# Changes to a minibinder against a Comamonadaceae CHAD domain-containing protein

The binder covered a helical surface of a CHAD domain-containing protein from Comamonadaceae. Leucines, an alanine and aromatic rings made up the middle of this surface, and charged side chains lay around its edges. The binder was a helical minibinder of 86 residues.

Target sequence: MTHQTSMPTSSSSSSTPEQLTAGYAQLQGFDAALLDAERRLKVAHHDFTRQQGPRPDSVYREVLRLREQSRLLLQQLADLFLREEHRLPRPVIGTPSRR

Starting binder sequence: SAAFRASARARLYFLFLSAMERLLPRMDASFKELLKKYVRAVGRKVRRDERLSEEQKRELERYIRFLLRLIDEAIEADREAERAAQ

This is the structural model for those sequences.
């Protein structure tokens, strides 16, 4: 509710393209973390089946958590991208004569 | 520079689509269906975006078609693997 455009709105200073770019970088980080966690799960599961280690419950939960985080972030980025679509409606006031 | 902004805008579309492509193999089957919905929604946005040149629209639509095919193939591969495990 500020009338001053010069007032700092630093909490939301990022533009939509910058927010999408930052989100892309974050998704890449989740992908790298997922790859690492899945590799660790494979090793821990192998060790467990050979009775050389505990059941890898914590690594498994980490994999599930990372997948959910990636899903939620992608949904947030998609919503942000599609919201811009809703903001820019076509001029449809005049009914087009073409079908 | 309206032409420059149009280029930057097309790049943003490609960035987002490429992110979906990179994450596709890490997602489960149900989320792959969601990705397909998102890619189709982006396709509608591309067609309606008056700030994209015709060449940029054509390039984006080509990539979108490629990505939809890739998602369909990944979903089919998941179904084949699930049936083989049954």
């Amino acid at each position: 509710m500020t009338h001053q455009t010069s007032m700092p709105t630093s909490s939301s200073s990022s533009s939509t393209p910058e927010q999408l770019t930052a989100g892309y970088a974050q998704l890449q980080g989740f992908d790298a973390a997922l790859l690492d966690a899945e590799r660790r799960l494979k090793v821990a599961h192998h060790d467990f089946t050979r009775q050389q280690g505990p059941r890898p419950d914590s690594v498994y939960r980490e994999v599930l958590r990372l997948r959910e985080q990636s899903r939620l972030l992608l949904q947030q980025l998609a919503d942000l991208f599609l919201r811009e679509e809703h903001r820019l409606p076509r001029p449809v006031i005049g009914t087009p004569s073409r079908r | 520079s309206a032409a420059f902004r149009a280029s930057a805008r097309a790049r943003l579309y490609f960035l987002f689509l490429s992110a979906m492509e990179r994450l596709l193999p890490r997602m489960d089957a149900s989320f792959k269906e969601l990705l397909k919905k998102y890619v189709r929604a982006v396709g509608r946005k591309v067609r309606r975006d008056e700030r994209l040149s015709e060449e940029q629209k054509r390039e984006l639509e080509r990539y979108i078609r490629f990505l939809l095919r890739l998602i369909d193939e990944a979903i089919e591969a998941d179904r084949e693997a699930e049936r083989a495990a049954q």

In the starting model, the binder's first helix laid Leu12 against target Pro17 and Leu20, Leu15 and Ala19 against target Tyr24, and Phe16 among target Leu74, Leu77, Ala78 and Phe81. Its second helix ran along the target from Arg71 to Glu85. All structures and outcomes described here were computed from predicted interfaces rather than measured. Every change was made in the binder, and each variant was compared with the best design up to that point, called the parent sequence.

Variant 1. Arg9→Ser, Arg11→Pro, Tyr38→Phe and Val39→Ala were examined together, and the prediction was reduced binding. In the parent, binder Arg9 formed a salt bridge with target Glu84 and binder Tyr38 rested on target Ala78, while the other two positions had no steady contact. The variant could not be placed reliably on the target. Proline may have disrupted the first helix, but its effect could not be separated from the rest. The starting sequence was kept.

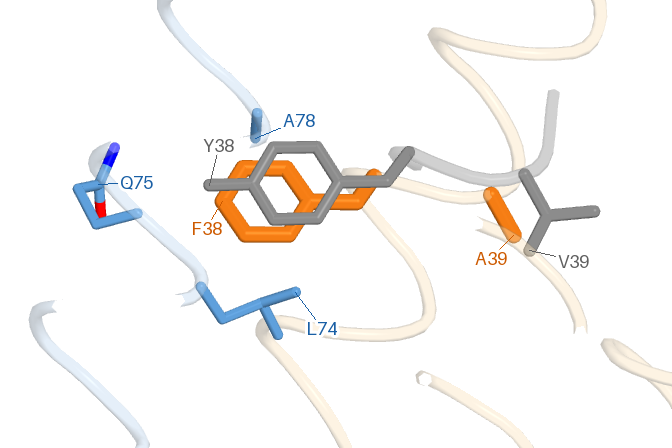
Tyr38→Phe and Val39→Ala near target Leu74, Gln75 and Ala78, with old side chains gray, new ones orange and target residues blue. The close-ups each come from a single predicted structure, whose polar contacts are dashed; the text counts only contacts that most of the models share.

Variant 2. With Leu23→Gln and Leu70→Lys, the predicted interaction gained strength over the parent sequence. On the first helix, Leu23 had touched target Leu27, whereas the glutamine lay against target Leu74. Binder Phe31 also picked up target Gln75. Position 70, on the third helix, made no steady contact before or after. Glutamine may have suited a spot where the target's leucines meet polar residues, although neither change was tested alone. Both were carried forward.

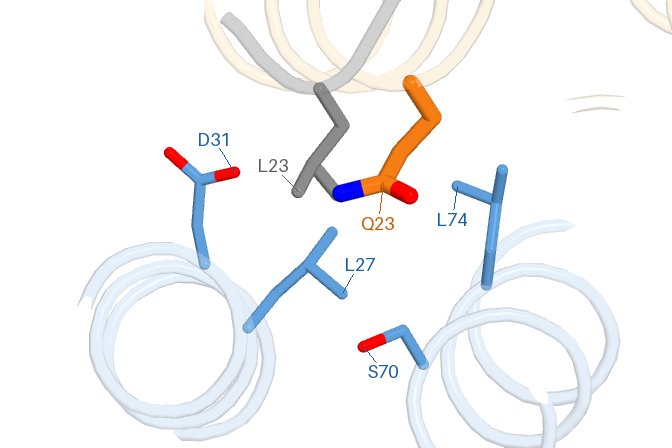
Leu23→Gln with target Leu27, Asp31, Ser70 and Leu74.

Variant 3. When Ala19→Val, Arg22→Glu, Arg26→His and Lys45→Ile were modeled, the complex was greatly destabilized. Binder Arg22 had paired with target Asp31, Arg26 with target Asp31 and Glu38, and Lys45 with target Glu85, while Ala19 sat against target Tyr24. No dependable arrangement emerged for the variant. Removing positive charges and putting a glutamate beside an aspartate probably made a poor match for these acidic edges. The changes were dropped.

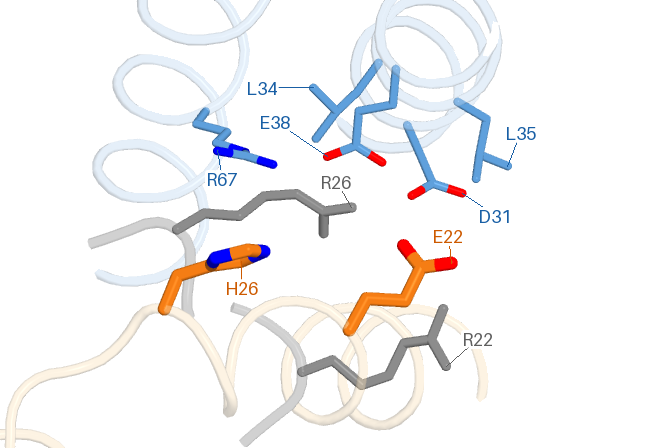
Arg26→His and Arg22→Glu with target Asp31, Leu34, Leu35 and Glu38.

Variant 4. Making Tyr13→Leu, Arg26→Gly, Met27→Ser and Phe31→Tyr sent predicted binding down. Binder Tyr13 had leaned on target Phe81, and Arg26 had covered target Leu34 alongside its salt bridges. Met27, in the following loop, grazed target Leu74, and Phe31 met target Arg71 and Gln75. The variant's position was uncertain. Smaller side chains and a helix-weakening glycine were plausible costs, and the parent stayed.

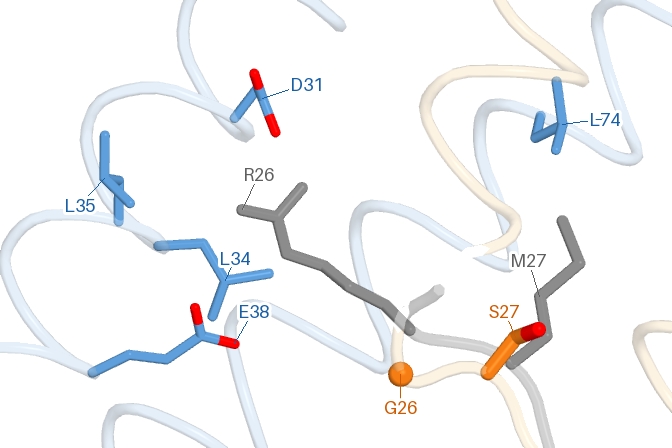
Arg26→Gly and Met27→Ser, laid onto the earlier design's pose, with target Asp31, Leu34, Glu38 and Leu74.

Variant 5. For Leu15→His, Gln23→Glu, Ser30→Glu and Tyr38→Trp, predicted affinity showed a large decline from the parent sequence. Binder Leu15 had contacted target Tyr24, Gln23 target Leu74, and Tyr38 target Ala78 and Leu82. Ser30 had no regular partner. The new complex was too uncertain to read, though added negative charge near target Asp31 or the bulk of tryptophan could have contributed. Nothing was retained.

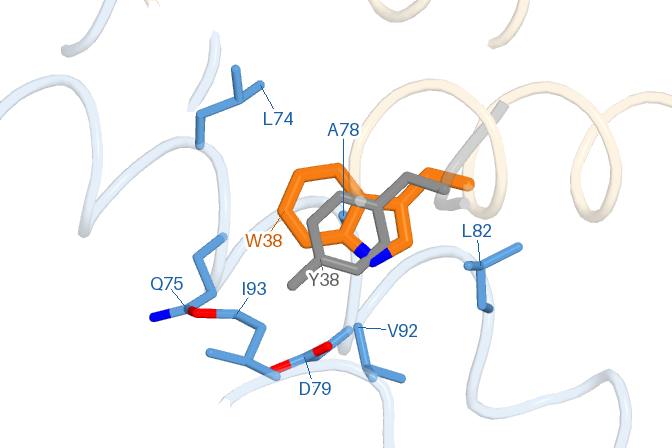
Tyr38→Trp with target Gln75, Ala78, Asp79 and Leu82.

Variant 6. The prediction for Arg9→Leu, Leu34→Phe, Ala41→Ser and Lys45→Asn was sharply reduced binding. In this parent, binder Arg9 and Lys45 both formed salt bridges with target Glu85, and Lys45 also lay across target Phe81. Binder Ala41 met target Leu82, and binder Leu34 only brushed target Gln75. The variant had no trustworthy placement. Losing both charged partners of that glutamate may have mattered. The parent was kept.

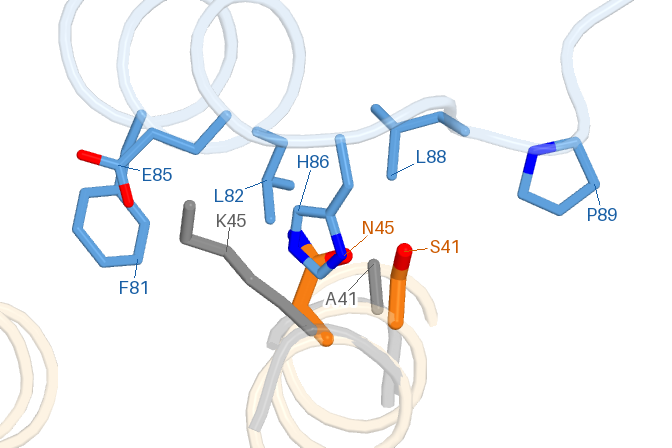
Lys45→Asn and Ala41→Ser, laid onto the earlier design's pose, with target Phe81, Leu82 and Glu85.

Variant 7. The modeled interaction of the Leu12→Phe and Tyr13→Ser variant lost much of its strength against the parent sequence. These neighbors on the first helix had rested on target Pro17 and Phe81, respectively, and their new contacts could not be established. Serine would cover little of an aromatic ring, and phenylalanine might have crowded the proline, so either could have been responsible. Neither was kept.

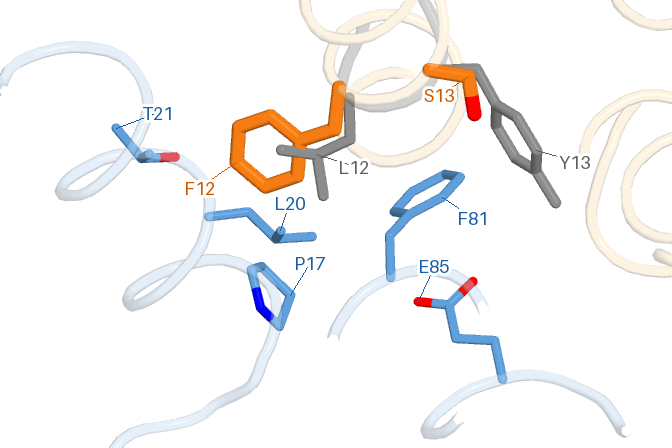
Leu12→Phe and Tyr13→Ser, laid onto the earlier design's pose, with target Pro17, Leu20 and Phe81.

Variant 8. Modeling Phe16→Tyr, Phe31→Met and Arg44→Thr left the complex strongly destabilized. Binder Phe16 had nestled against target Ala78 and Phe81, and Phe31 against target Arg71 and Gln75, while Arg44 made no lasting contact. No convincing binding position was found. A tyrosine hydroxyl is costly to bury without a partner, which offered one possible explanation. The parent remained in place.

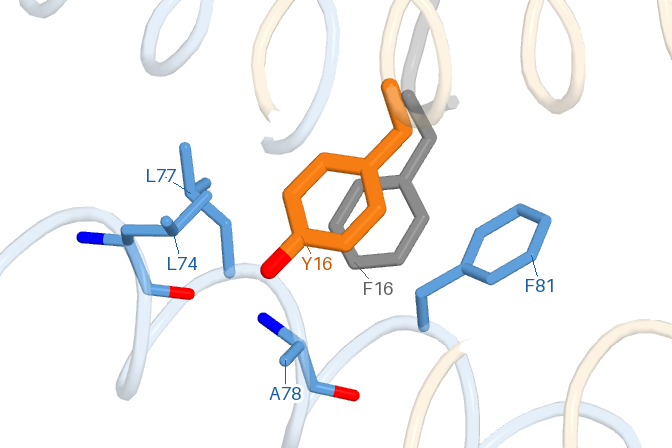
Phe16→Tyr, laid onto the earlier design's pose, with target Leu74, Leu77, Ala78 and Phe81.

Variant 9. With Met20→Ile, Arg26→Phe and Met27→Arg in the binder, predicted binding went up greatly. Position 20 gave up its contact with target Leu74. Phe26 traded the arginine's salt bridges for a seat on target Asp31, Leu34 and Leu35. Where Met27 had skimmed target Leu74, Arg27 hydrogen-bonded to target Ser70 and the backbone of target Arg67. Binder Gln23 also gained a hydrogen bond to target Ser70. Covering the leucines and adding these bonds apparently outweighed binder Phe31 losing target Gln75 and binder Arg48 approaching the like charge of target Arg87. All three changes were carried forward.

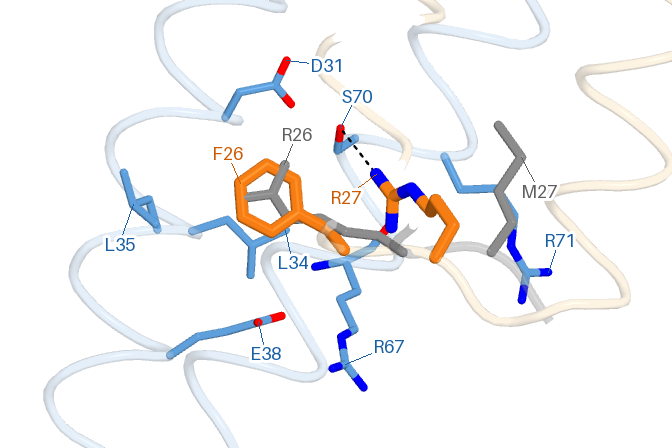
Arg26→Phe and Met27→Arg with target Asp31, Leu34, Leu35, Arg67 and Ser70.

Variant 10. For Phe31→Ser, Glu33→Lys, Val42→Ala and Glu59→Ala, computed affinity improved over the parent sequence. Binder Phe31 had covered target Arg71 and Leu74, whereas serine only just reached that arginine. Position 42 went from glancing contact with target Phe81 and Leu82 to the leucine alone, and positions 33 and 59 stayed without steady partners. Binder Ala19 gained target Tyr24, Phe26 shifted from target Asp31 toward Glu38, and Arg27 lost its hydrogen bonds. These contacts did not clearly explain the gain. All four changes entered the parent sequence.

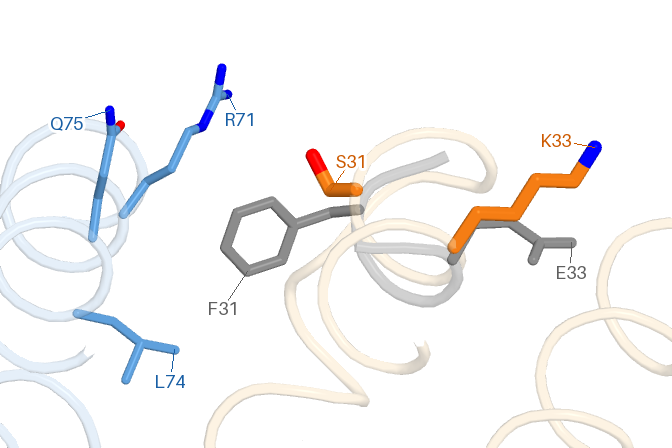
Phe31→Ser and Glu33→Lys with target Arg71, Leu74 and Gln75.

Variant 11. Gln23→Leu, Phe26→Arg, Arg27→Met and Ala42→Val, all returns to starting residues, were predicted to reduce binding greatly. Leu23 still touched target Leu27 and Leu74 but could not make the glutamine's hydrogen bonds to target Asp31 and Ser70. Arg26 paired with target Asp31 and lay on target Leu34 and Leu35, losing the ring's contact with target Glu38. Met27 scarcely reached target Arg71, where the arginine had rested, and Val42 met target Phe81. The result supported the parent's residues as a group, and they stayed.

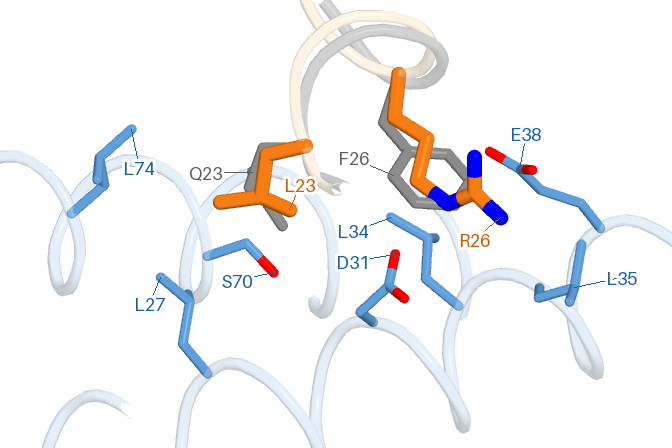
Phe26→Arg and Gln23→Leu with target Leu27, Asp31, Leu34, Glu38 and Ser70.

Variant 12. With Ser18→Gly and Ile64→Val, the predicted interaction lost strength against the parent sequence. Neither position, on the first and third helices, held a steady target contact before or after. Binder Ala19 lost target Tyr24, and the hydrogen bond from Gln23 moved to the backbone of target Ser70. The effect was presumably indirect, perhaps through a more flexible helix or a looser binder core. Both changes were dropped.

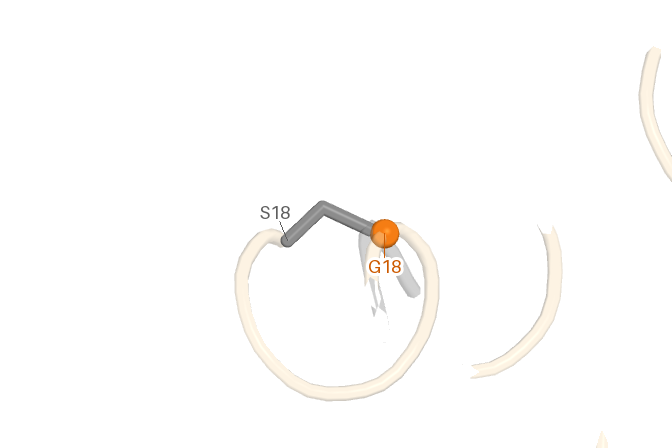
Ser18→Gly, with no target residue close enough to be drawn.

Variant 13. When Arg11→Ser, Leu12→Lys, Tyr13→Phe and Gln23→Met were modeled, the complex was severely destabilized. Binder Arg11 had no steady partner, but Leu12 had covered target Pro17 and Leu20, and Tyr13 target Phe81. The variant's geometry was unresolved. Lysine would bring a charge to a nonpolar patch, and methionine could not replace the glutamine's bonds to target Asp31 and Ser70, so both were possible causes. The parent was retained.

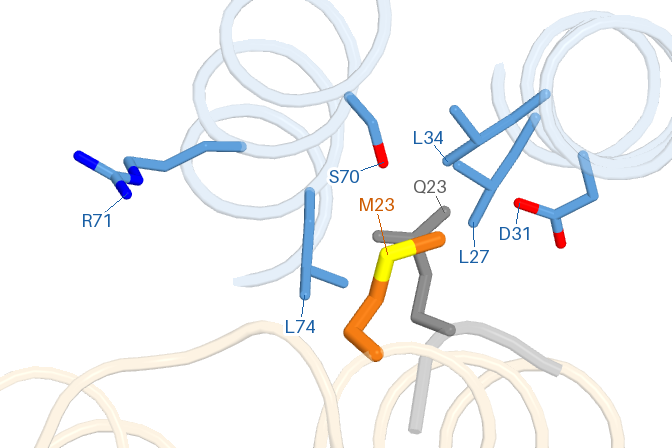
Gln23→Met with target Leu27, Asp31, Ser70 and Leu74.

Variant 14. Introducing Leu12→Ile, Tyr13→Leu, Phe16→Leu and Arg22→His made expected binding fall steeply. Binder Phe16 had reached target Tyr24, Ala78, Phe81 and Leu82, next to the contacts of Leu12 and Tyr13. Arg22 had lain along target Gln28 and paired with target Asp31. No reliable complex was obtained. The leucines may have underfilled the space left by the rings, and histidine would be a poor salt-bridge partner. None of the changes was kept.

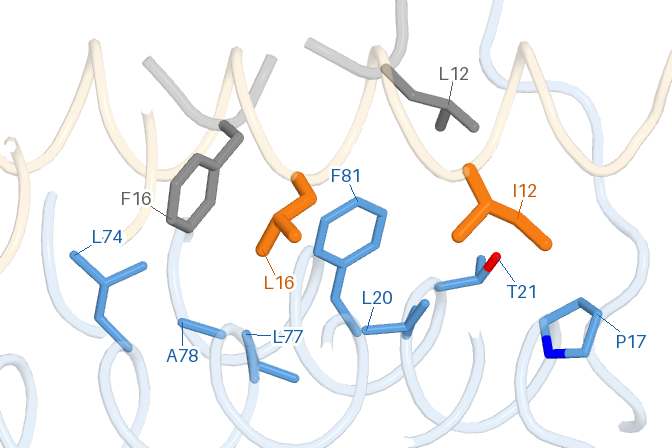
Phe16→Leu and Leu12→Ile with target Pro17, Leu20, Ala78 and Phe81.

Variant 15. For Leu15→Phe, Tyr38→Trp, Lys45→Ile and Arg48→Lys, predicted affinity declined far below the parent sequence. Binder Leu15 had met target Tyr24, and Tyr38 target Ala78 and Leu82. Lys45 had lain against target Phe81 and hydrogen-bonded to its backbone, while Arg48 had no steady contact. The variant could not be positioned with confidence. Larger rings may have crowded the interface, and isoleucine's side chain cannot donate that bond. The parent stayed.

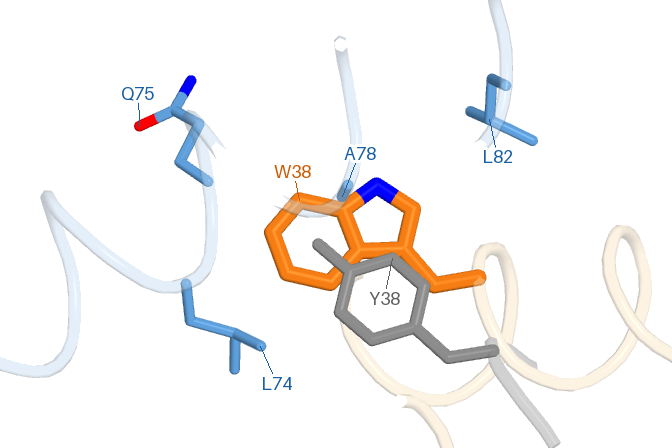
Tyr38→Trp with target Leu74, Gln75, Ala78 and Leu82.

Variant 16. Phe16→Trp, Phe26→Trp, Arg27→Gln and Arg51→Asp were examined together, and the prediction was much weaker binding. Trp16 kept most of the old contacts, exchanging target Leu82 for Leu74 and Leu77, and Trp26 added target Leu35. Gln27 only grazed target Ser70 and Arg71, loop residue Asp51 newly brushed target Arg90, and Gln23 lost its bond to target Ser70. The bigger rings touched more of the target but may have displaced neighboring interactions. The changes were discarded.

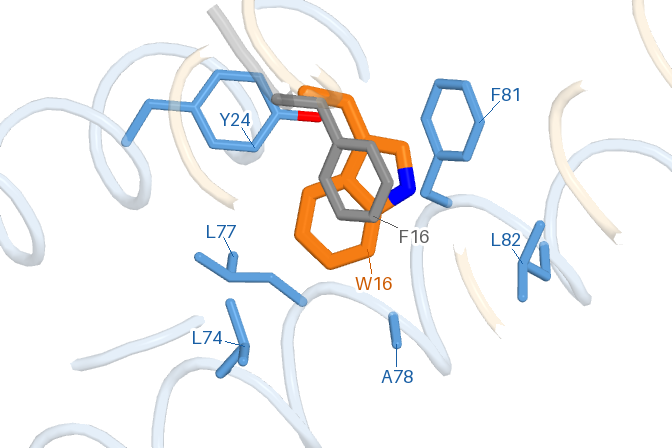
Phe16→Trp with target Tyr24, Leu74, Leu77, Ala78, Phe81 and Leu82.

Variant 17. The computed interaction of the Tyr13→Trp, Ala19→Ser, Gln23→Leu and Arg48→Asn variant was far weaker than that of the parent sequence. Binder Tyr13 and Ala19 had rested on target Phe81 and Tyr24, respectively, and Arg48 had no regular partner. New contacts could not be assigned. Leucine again removed the hydrogen-bonding amide at position 23, though a poorer fit against either target ring was also possible. The parent was kept.

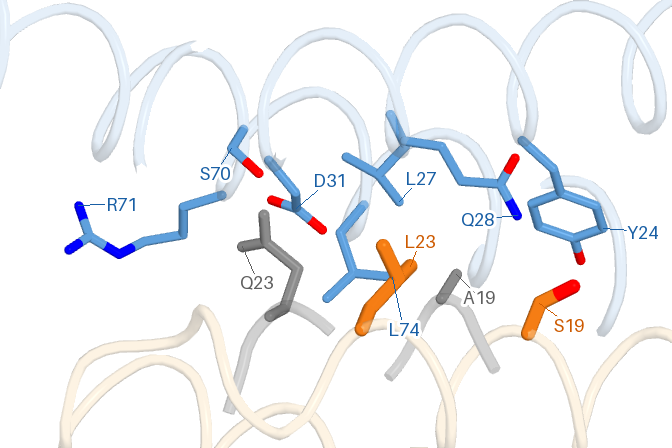
Gln23→Leu and Ala19→Ser with target Tyr24, Leu27, Asp31 and Ser70.

Variant 18. When Tyr13→Met and Lys45→Phe were modeled, the complex was greatly destabilized. Met13 still touched target Phe81, as the tyrosine had. Phe45 lay against target Glu85, giving up both the lysine's contact with target Phe81 and its backbone hydrogen bond. Binder Phe16 lost target Leu82, and Gln23 lost its bond to target Ser70. A nonpolar ring probably suited this acidic edge less than lysine did, but the methionine could have shared the blame. Neither change was retained.

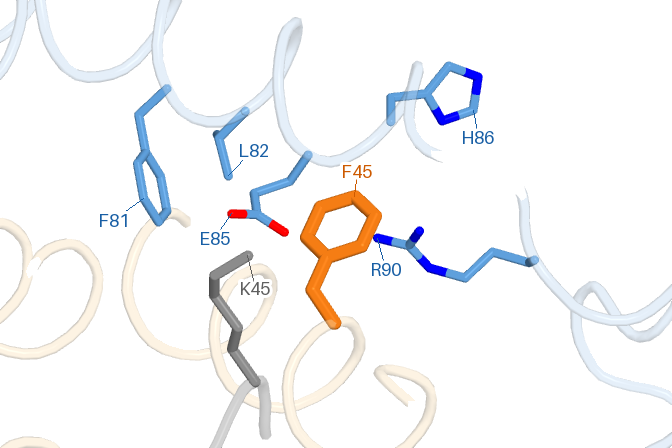
Lys45→Phe with target Phe81, Leu82 and Glu85.

Variant 19. With Leu12→Gln, Arg27→Gln, Ala29→Leu and Val46→Ala, predicted binding stayed about level. Gln12 exchanged firm contact with target Pro17 and Leu20 for light touches on target Leu20, Tyr24 and Phe81. Gln27 loosened the contact with target Arg71, and positions 29 and 46 remained without steady partners. Binder Phe16 lost target Tyr24 and Gln23 its bond to target Ser70, but binder Leu34 and Tyr38 both gained target Gln75, which may have compensated. The parent sequence was kept.

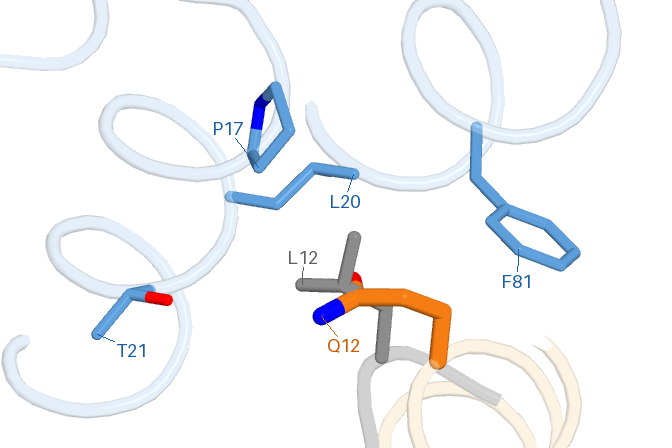
Leu12→Gln with target Pro17, Leu20, Thr21 and Phe81.

The best design overall was variant 10, which had a confidently modeled interface and was predicted to bind far better than the start. It carried Met20→Ile, Leu23→Gln, Arg26→Phe, Met27→Arg, Phe31→Ser, Glu33→Lys, Val42→Ala, Glu59→Ala and Leu70→Lys.

Final binder sequence: SAAFRASARARLYFLFLSAIERQLPFRDASSKKLLKKYVRAAGRKVRRDERLSEEQKRALERYIRFLLRKIDEAIEADREAERAAQ

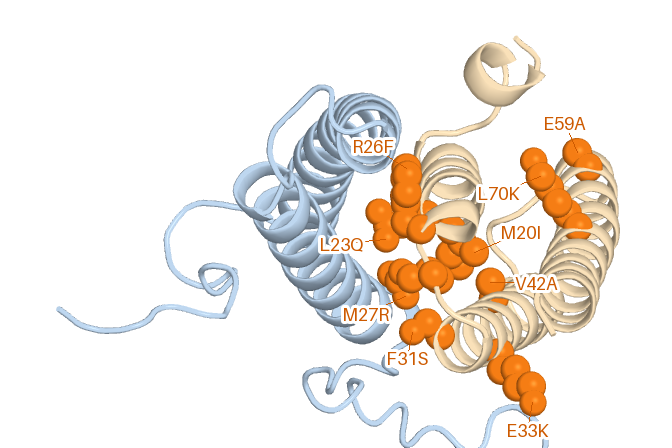
The whole final complex, with the target pale blue, the binder pale orange and side chains that differ from the start as orange spheres.

Against this target, the predictions favored a nonpolar center with polar side chains at its borders. Binder Phe16 sat among target Tyr24, Ala78, Phe81 and Leu82, supported by Tyr13 on target Phe81, Leu15 and the small Ala19 on target Tyr24, and Tyr38 and Ala41 on target Leu82. At the borders, the favored design had Arg22 paired with target Asp31, Gln23 hydrogen-bonded to target Asp31 and Ser70, Phe26 over target Leu34, and Lys45 reaching the backbone of target Phe81. Binder Leu12 and Arg27 also made contacts, though both gave way to glutamine in one variant with little net effect.

The predictions disfavored variants that put tryptophan at binder positions 13, 16, 26 or 38, shrank the rings at 13 or 16, replaced Gln23 with a nonpolar or acidic residue, removed the positive charge at 22 or 45, or put proline or glycine in the first helix. Because every variant combined changes, these preferences applied more firmly to the combinations than to any single residue.